# An antibody Fv against a carrier domain-containing protein

The binder covered a largely helical surface of its target, a carrier domain-containing protein from the Terrabacteria group. A short loop with exposed backbone ran through the middle of this patch, flanked by charged and nonpolar helical side chains, with the end of the target chain at one edge.

Target sequence: MSLLARVTFCLCSQFMGSQSMSSVLDRITQLIDENLEVDGQPLGRPLDIDINIADAGVPSGDIIAFWKLVNEEFGIEISGEDFAELLTVRSLIKYLETHAG

Starting antibody Fv: VH: EVQLQESGPSLVKPSQTLSLTCSVTGDSVTSYSRSWIRKFPGNKLEYMGYISPKGVTKYHPSLKSRISITRDTSKNQYYLQLNSVTTEDTATYYCARHPFDYWGQGTSVTVSS VL: DIVLTQSPATLSVTPGDSVSLSCRASQSIDTILHWYQQKSHESPRLLIKYASELLSGIPSRFSGSGSGTDFTLSINSVETEDFGMYFCQQTYKFPFTFGGGTKLEIK

This is the structural model for those sequences.
């Protein structure tokens, strides 16, 4: 391995390791930022990971669209019924850390 | 190109264990949830269960006492084991990945003495 | 378990006809209903996901509609390659279930 390849691999491992420890949080936060709104505004900042996105006012159609994106992003099939029990960011992250990566 | 291919016996005797293999090419078996689905004579489809990227399994309740889904990441394969089969387990068995956009070709299994 | 009832069981048509296939759920599943085509000796092919989202590469003569309990797959101007079995599937509640199928056959 060249020195440049070693540096690149180390940075990638650290980034992937950091992404692995908090990567579900970062990936979910990005999906939320890109796809969820209340009254045309992004879901609040800072994001309260204990907020229930339905209680925050995200329309049900947008919640369904978000759920589809979560399944695609993580390569899994969360049933609609199970997702209805995962509407806090914290609960969704915990489920994904247990079932996906 | 992602491909899935089932393999295993076409004939199994009642009370024995059916064992099938799904060979995956074009992606990693751990990148997606991996499913088994079967189609009975008469065109009835049944979702049997899955194994998640982290290895968590979920099984149809009617099969839970006799089904096992496992994988071998070094071979890029995942497996179905169905214990104590009866003639009612005669079906075409498919492996598939989420979001069900890739299926294997199917393998026909007959349970008969 | 959520039961999906497809009707009719068999639909005999001439190429060029437009048809509608029904799938009815035993309880609301929102829009979480998918449609598959299966031709003889082939594996199922996903056509439509989430009631109305046409997959890439599927001809635009296919469309889906519905929410709650009543869902429809429509084929505008049936072509000869469209004959075969059609299944609906829900992924709202585990165990995921399929309908009994509609056979689309040439008249």
């Amino acid at each position: 391995m060249s020195l440049l390849a070693r540096v690149t691999f180390c940075l990638c491992s650290q980034f992937m390791g950091s992404q692995s420890m908090s990567s579900v949080l970062d990936r979910i936060t990005q999906l939320i930022d890109e796809n969820l709104e209340v009254d045309g505004q992004p879901l609040g900042r800072p994001l309260d990971i204990d907020i229930n996105i339905a209680d925050a006012g995200v329309p049900s159609g947008d919640i369904i669209a978000f759920w589809k994106l979560v399944n695609e992003e993580f390569g899994i099939e969360i049933s609609g019924e199970d997702f209805a029990e995962l509407l806090t960011v914290r609960s969704l992250i915990k489920y994904l850390e247990t079932h996906a990566g | 190109e992602v491909q899935l291919q089932e393999s295993g016996p076409s004939l199994v005797k009642p009370s024995q264990t059916l064992s099938l293999t799904c060979s995956v090419t074009g992606d990693s078996v751990t990148s997606y949830s991996r499913s088994w689905i079967r189609k009975f004579p008469g065109n009835k489809l049944e979702y049997m269960g899955y194994i998640s990227p982290k290895g968590v399994t979920k099984y149809h309740p009617s099969l839970k006492s006799r089904i096992s889904i496992t994988r071998d990441t070094s071979k890029n394969q995942y497996y179905l084991q169905l214990n104590s089969v009866t003639t009612e387990d005669t079906a075409t068995y498919y492996c598939a990945r989420h979001p069900f956009d890739y299926w294997g070709q199917g393998t026909s299994v007959t349970v008969s003495s | 378990d959520i039961v999906l009832t497809q009707s009719p069981a068999t639909l005999s048509v001439t190429p060029g006809d437009s048809v509608s296939l029904s799938c009815r759920a035993s309880q609301s599943i929102d829009t979480i209903l998918h449609w598959y085509q299966q031709k003889s000796h082939e594996s199922p092919r996903l056509l439509i996901k989430y009631a109305s989202e046409l997959l890439s590469g599927i001809p635009s003569r296919f469309s889906g509609s519905g929410s709650g309990t009543d869902f429809t797959l429509s084929i505008n101007s049936v072509e000869t390659e469209d004959f075969g079995m059609y299944f609906c599937q829900q992924t709202y509640k585990f165990p995921f279930t399929f309908g009994g199928g509609t056979k689309l056959e040439i008249k």

Nothing was measured experimentally: all structures and binding outcomes were computational predictions. Residues were numbered sequentially along each chain, and binder residues are marked heavy or light.

Initially, the heavy chain met target loop residues G75 to E77 and the region around target H99, while the light chain reached from target I64 to E81. Each round applied mutations to the running best.

## Round 1

The mutations were D to W at light position 30, in CDR-L1 against target I64, and Y to F at light position 92, in CDR-L3, whose backbone hydrogen-bonded to target G80 and E81. When modeled, the pair appeared to enhance binding and became the running best.

Light W30 only grazed target G80, while light F92 kept its backbone bonds and added packing on target E81. Removing an aspartate near an acidic surface may have helped, but neither mutation was tested alone.

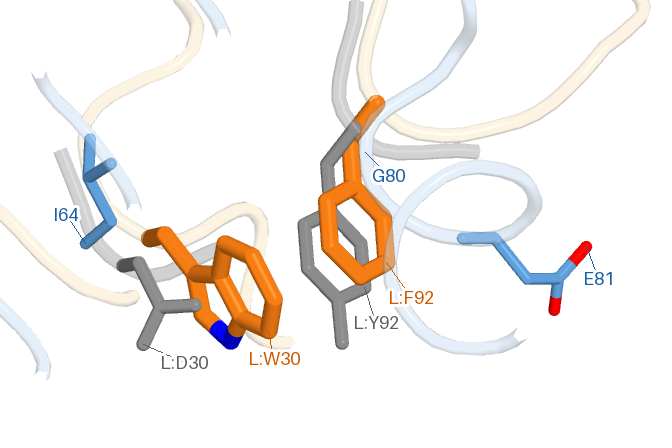
Light Y92F and D30W near target I64, G80 and E81, with old side chains gray, new ones orange and target residues blue. Dashes in these pictures mark polar contacts in a single prediction; the text goes by what most predictions agree on, which may be fewer bonds.

## Round 2

The binder was changed by P to M at heavy position 53, in CDR-H2 against target I76 and A100, and E to Y at light position 53, in CDR-L2, salt-bridged to target K68. What followed for predicted binding was severe impairment, and both were discarded.

The variant could not be placed reliably. Losing proline's rigidity or the charge pair could have been responsible.

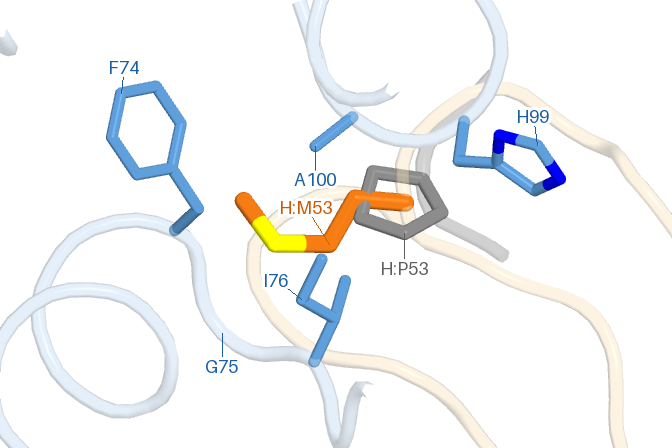
Heavy P53M overlaid on the earlier pose, near target I76, H99 and A100.

## Round 3

S to Y at heavy position 33 altered a CDR-H1 residue backbone-bonded to target G75, and W to R at light position 30 replaced a ring grazing target G80. Should both be made, recognition was predicted to deteriorate sharply, so the running best stood.

No dependable pose emerged. Tyrosine may have crowded the target loop, though the arginine could also have contributed.

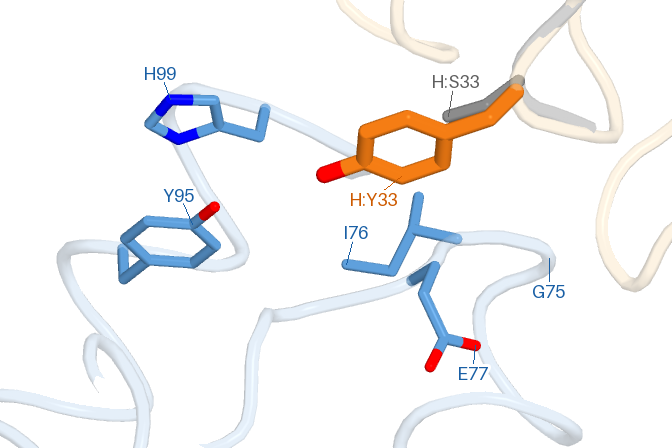
Heavy S33Y overlaid on the earlier pose, near target G75, I76 and E77.

## Round 4

Modeled here were S to H at heavy position 33, backbone-bonded to target G75, and F to R at heavy position 100, a CDR-H3 residue without lasting target contact. They appeared to enhance binding greatly and were carried forward.

Heavy H33 kept the backbone bond, packed against target I76 and E77, and hydrogen-bonded to the latter's backbone. Heavy R100 formed a salt bridge with the same glutamate. Recognizing both its backbone and its charge plausibly explained the gain.

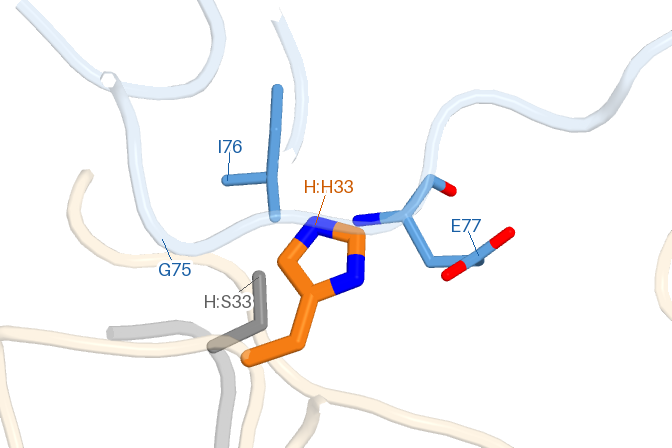
Heavy S33H beside target G75, I76 and E77.

## Round 5

CDR-L3 was changed by T to I at light position 91, hydrogen-bonded to target E77, and K to Q at light position 93, salt-bridged to target E81. The computed result was a large impairment, and the pair was rejected.

Both mutations reduced polar complementarity to the glutamates, but without a trustworthy pose the cause remained unclear.

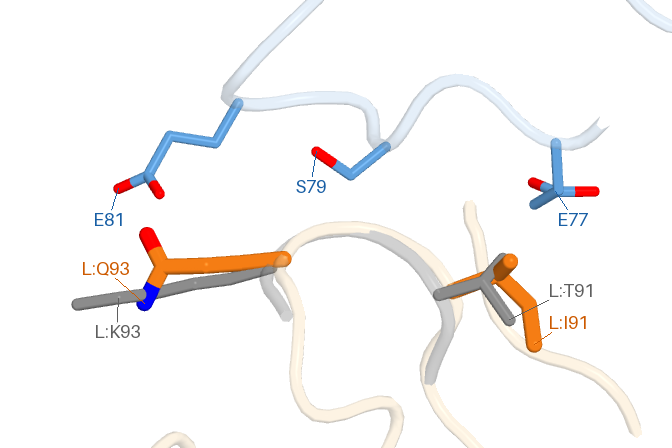
Light T91I and K93Q overlaid on the earlier pose, near target E77, S79 and E81.

## Round 6

F to L at light position 92 replaced a ring against target G80 and E81, and F to L at light position 96 replaced one against target E77 and S79. With both made, recognition was expected to deteriorate, and neither was kept.

Light L92 reached target W67 but lost target E81, and light L96 made no persistent contact. The flat aromatic rings probably covered this stretch better than leucine.

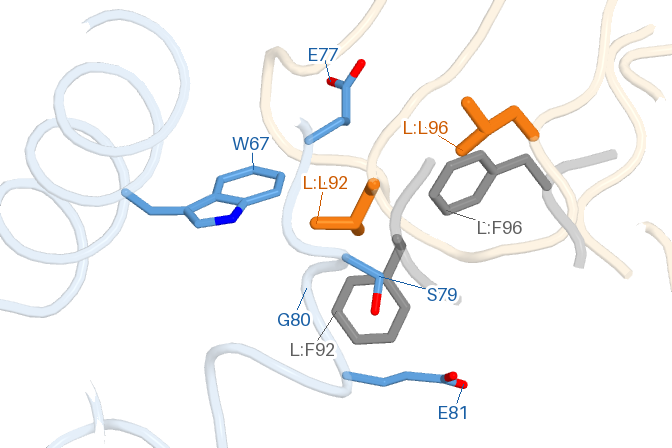
Light F92L and F96L with target W67, E77, S79, G80 and E81.

## Round 7

This model combined Y to F at heavy position 50, grazing target Y95; P to R at heavy position 53, against target I76 and A100; I to M at light position 32, against target W67; and F to G at light position 96, against target E77 and S79. Predicted binding was greatly impaired, and the set was dropped.

Heavy R53 retained its packing but approached the like charge of target R27. Light M32 still met target W67, whereas heavy F50 and light G96 lacked stable contacts. Repulsion and lost aromatic packing were plausible causes.

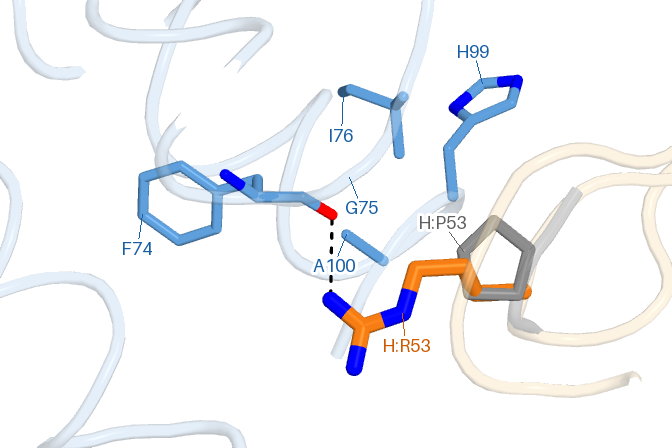
Heavy P53R near target F74, I76, H99 and A100.

## Round 8

The binder received Y to F at heavy position 50, grazing target Y95, and W to F at light position 30, by now resting on target I64. No net effect on binding was predicted, and the running best stayed.

Heavy F50 lost a marginal contact and light F30 still covered target I64, suggesting that a smaller ring sufficed there.

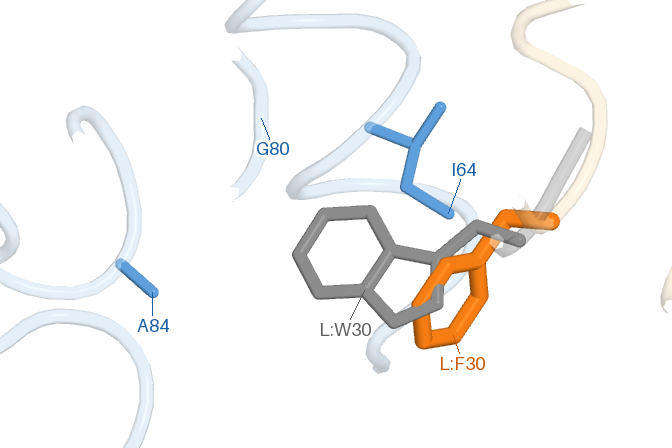
Light W30F near target I64, G80 and A84.

## Round 9

S to N at heavy position 31 and Y to M at heavy position 32 altered residues beside target G75. They came with Y to G at heavy position 50, grazing target Y95, and R to S at heavy position 100, salt-bridged to target E77. Should all be made, recognition was predicted to deteriorate, so none was retained.

Heavy N31 and M32 preserved their contacts, while heavy G50 and S100 held none. Target E77 lost the salt bridge and its hydrogen bonds with heavy H33 and light T91, the likeliest source of the decline.

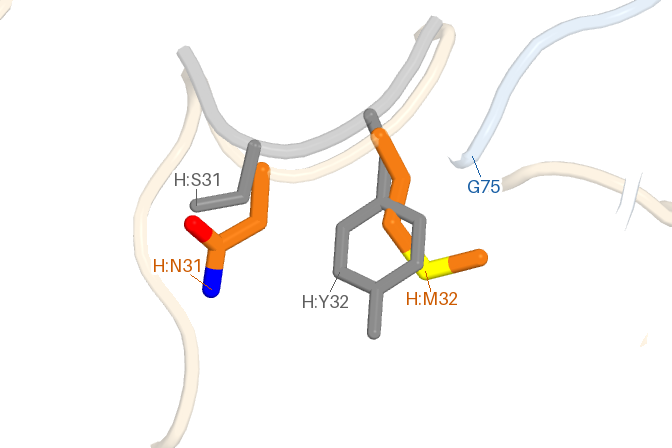
Heavy S31N and Y32M beside target G75.

## Round 10

Modeled next were V to K at heavy position 56, against target T98 and H99, and K to S at light position 49, a framework residue salt-bridged to target E72. They appeared to leave binding about the same and were not adopted.

Heavy K56 kept only target H99, and the salt bridge disappeared. Heavy H98 lost loop contacts, but heavy P99 gained packing on target E72, G75 and I76, perhaps compensating.

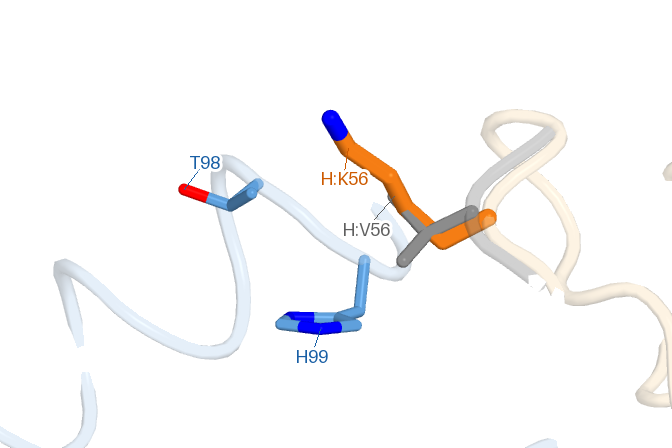
Heavy V56K near target T98 and H99.

## Round 11

The binder was changed by T to E at light position 31, skimming target I64, and T to I at light position 91, hydrogen-bonded to target E77. What followed for predicted binding was enhancement, giving a new running best.

Light E31 packed against target I64 and formed a salt bridge with target K68. Light I91 lost the hydrogen bond but stayed against target E77 and gained a backbone bond to target G80. Its different fate in round 5 suggested that the accompanying mutation mattered.

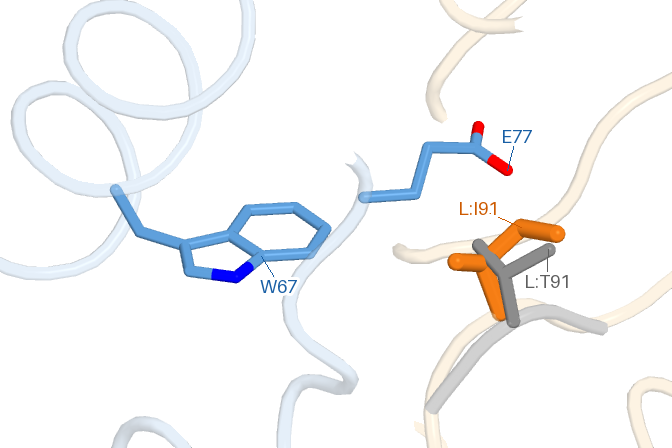
Light T91I with target W67 and E77.

## Round 12

P to G at heavy position 99 removed a ring lying on target G75 and I76, and I to V at light position 32 shortened a side chain against target W67. With both made, recognition was expected to deteriorate, and the running best was unchanged.

Light V32 kept its contact, but heavy G99 merely brushed target E77. Reduced packing and a looser CDR-H3 were likely costs.

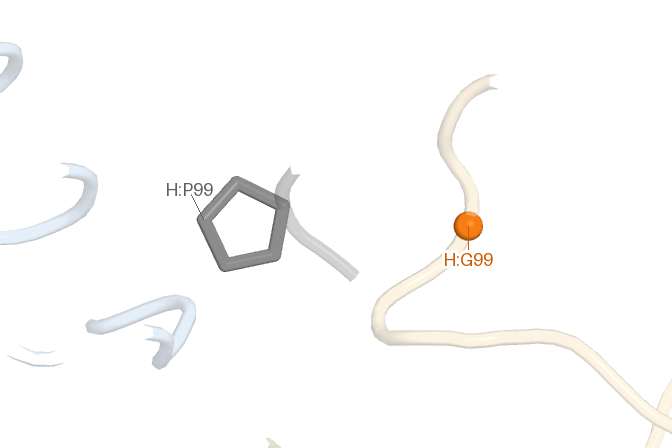
Heavy P99G, with the old binder overlaid on the new pose.

## Round 13

This model paired S to G at heavy position 31, skimming target F74 and G75, with R to K at heavy position 100, which by then only grazed target E72. Predicted binding appeared essentially unaffected, and neither was carried forward.

Heavy G31 remained peripheral. Heavy K100 had no settled partner, but its conserved positive charge may have suited the acidic surroundings.

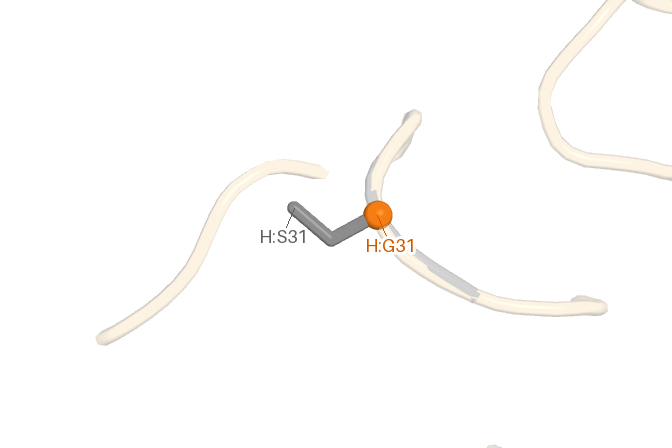
The site of heavy S31G in close-up.

## Round 14

The binder received S to N at heavy position 52, hydrogen-bonded to the backbone of target H99, and R to M at heavy position 100, grazing target E72. Severe impairment followed in the prediction, and both were discarded.

Heavy N52 kept its contacts, but neighboring heavy K54 lost bonds to the backbone of target E97 and H99. Heavy M100 found no partner. The larger asparagine may have displaced CDR-H2, and losing the positive charge may also have hurt.

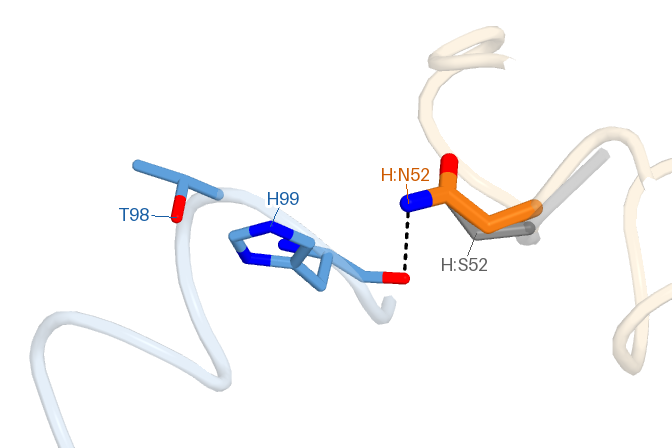
Heavy S52N beside target T98 and H99.

## Round 15

The mutations were P to M at heavy position 99, against target G75 and I76; I to G at light position 32, against target W67; K to Q at light position 93, against target E81; and F to K at light position 94, grazing target S79. Should all be made, recognition was predicted to improve, and this became the running best.

Heavy M99 lay against target N71 and E77, and light Q93 hydrogen-bonded to target E81. Light K94 replaced heavy K58 as the salt-bridge partner of target D82. Light G32 largely vacated target W67, which light W30 now reached, and light H34 gained a hydrogen bond to target E77. Better pairing with the acidic residues probably contributed, though no mutation was isolated.

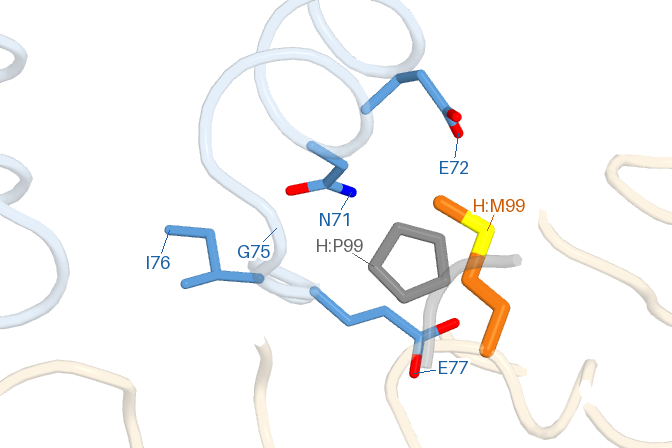
Heavy P99M near target N71, G75, I76 and E77.

## Round 16

Modeled here were H to D at heavy position 98, bonded to the backbone of target N71 and I76, and F to L at light position 92, against target G80 and E81. They appeared to impair binding greatly and were rejected.

No convincing arrangement was found. Aspartate near target E72 and E77 may have been repelled, and the same leucine had featured in round 6's decline.

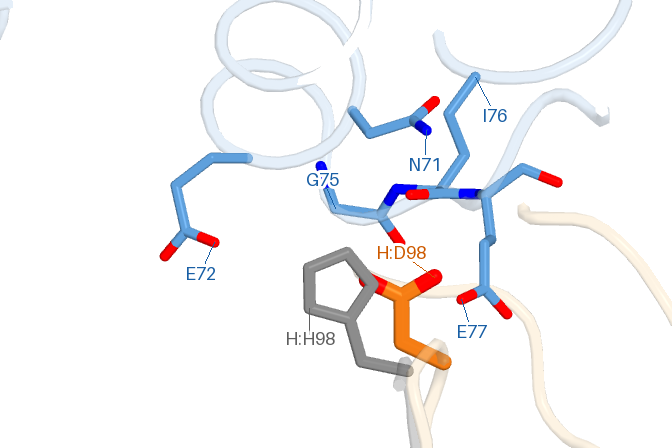
Heavy H98D overlaid on the earlier pose, near target N71, E72, I76 and E77.

## Round 17

The binder was changed by E to A at light position 31, salt-bridged to target K68, and Y to D at light position 50, which covered target W67 and K68 and hydrogen-bonded to target N71. Predicted binding suffered a large impairment, and the running best stood.

Light A31 made only glancing contacts. Light D50 still engaged target K68 but lost target W67 and N71. Aspartate apparently replaced neither the ring's packing nor the missing salt bridge.

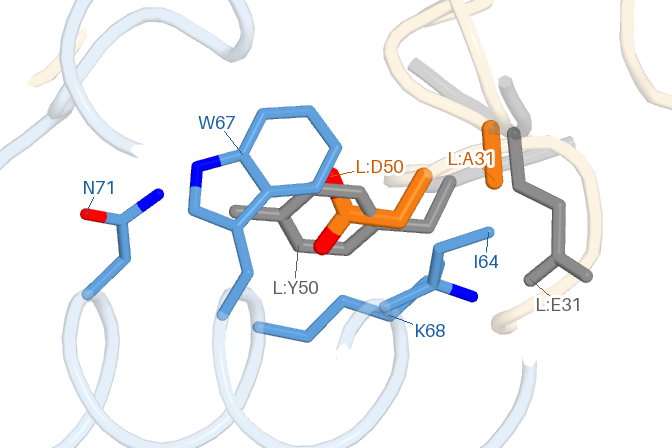
Light Y50D and E31A with target I64, W67, K68 and N71.

## Round 18

Y to K at heavy position 32 replaced a ring on target G75, and Y to E at heavy position 50 replaced one grazing target Y95. With both made, recognition was expected to deteriorate sharply, and neither was kept.

The pose was too uncertain to interpret, and the modest original contacts did not explain so large a loss. Partly burying new charges was one possibility.

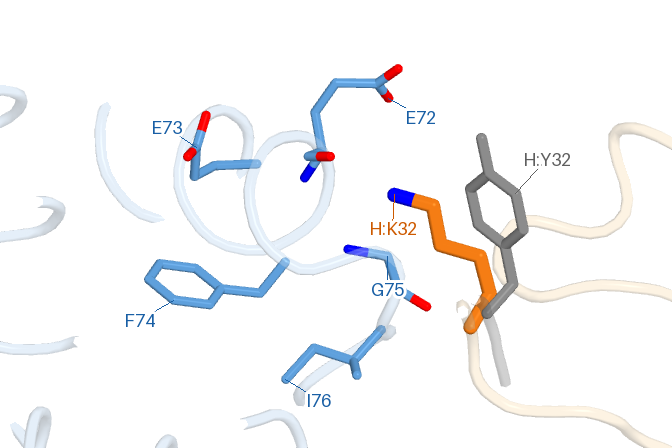
Heavy Y32K overlaid on the earlier pose, near target E72, E73, F74 and G75.

## The best design and what the target favored

The overall best came from round 15, with predicted binding far better than at the start. It carried heavy S33H, P99M and F100R, and light D30W, T31E, I32G, T91I, Y92F, K93Q and F94K.

Final sequence: VH: EVQLQESGPSLVKPSQTLSLTCSVTGDSVTSYHRSWIRKFPGNKLEYMGYISPKGVTKYHPSLKSRISITRDTSKNQYYLQLNSVTTEDTATYYCARHMRDYWGQGTSVTVSS VL: DIVLTQSPATLSVTPGDSVSLSCRASQSIWEGLHWYQQKSHESPRLLIKYASELLSGIPSRFSGSGSGTDFTLSINSVETEDFGMYFCQQIFQKPFTFGGGTKLEIK

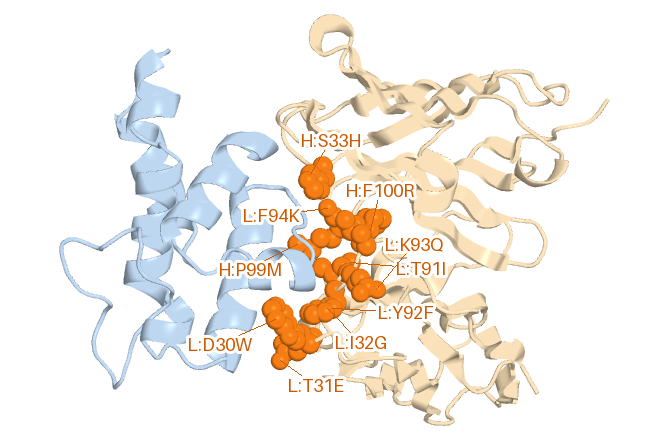
The whole final complex, with the target pale blue, the binder pale orange and side chains that differ from the start as orange spheres.

Because mutations always came in groups, individual preferences remained inferences. At the center, the predictions favored histidines at heavy positions 33 and 98 to hydrogen-bond to the backbone of the target loop, a positive charge at heavy position 100 near target E77, and a packing side chain at heavy position 99. Compact heavy S52 and P53 suited the region around target H99 and A100.

On the helix bearing target I64, W67 and K68, they favored aromatic rings at light positions 30 and 50, with glutamates at light positions 31 and 53 to pair with the lysine. Along target S79 to D82, they favored phenylalanines at light positions 92 and 96, backbone hydrogen bonds from CDR-L3 and lysine at light position 94. Light I91 and Q93 were favored only alongside other changes.

The predictions argued against a positive charge at heavy position 53 near target R27, a negative charge at heavy position 98, glycine at heavy position 99, and trading interface aromatic rings for small or charged side chains where those rings packed firmly on the target.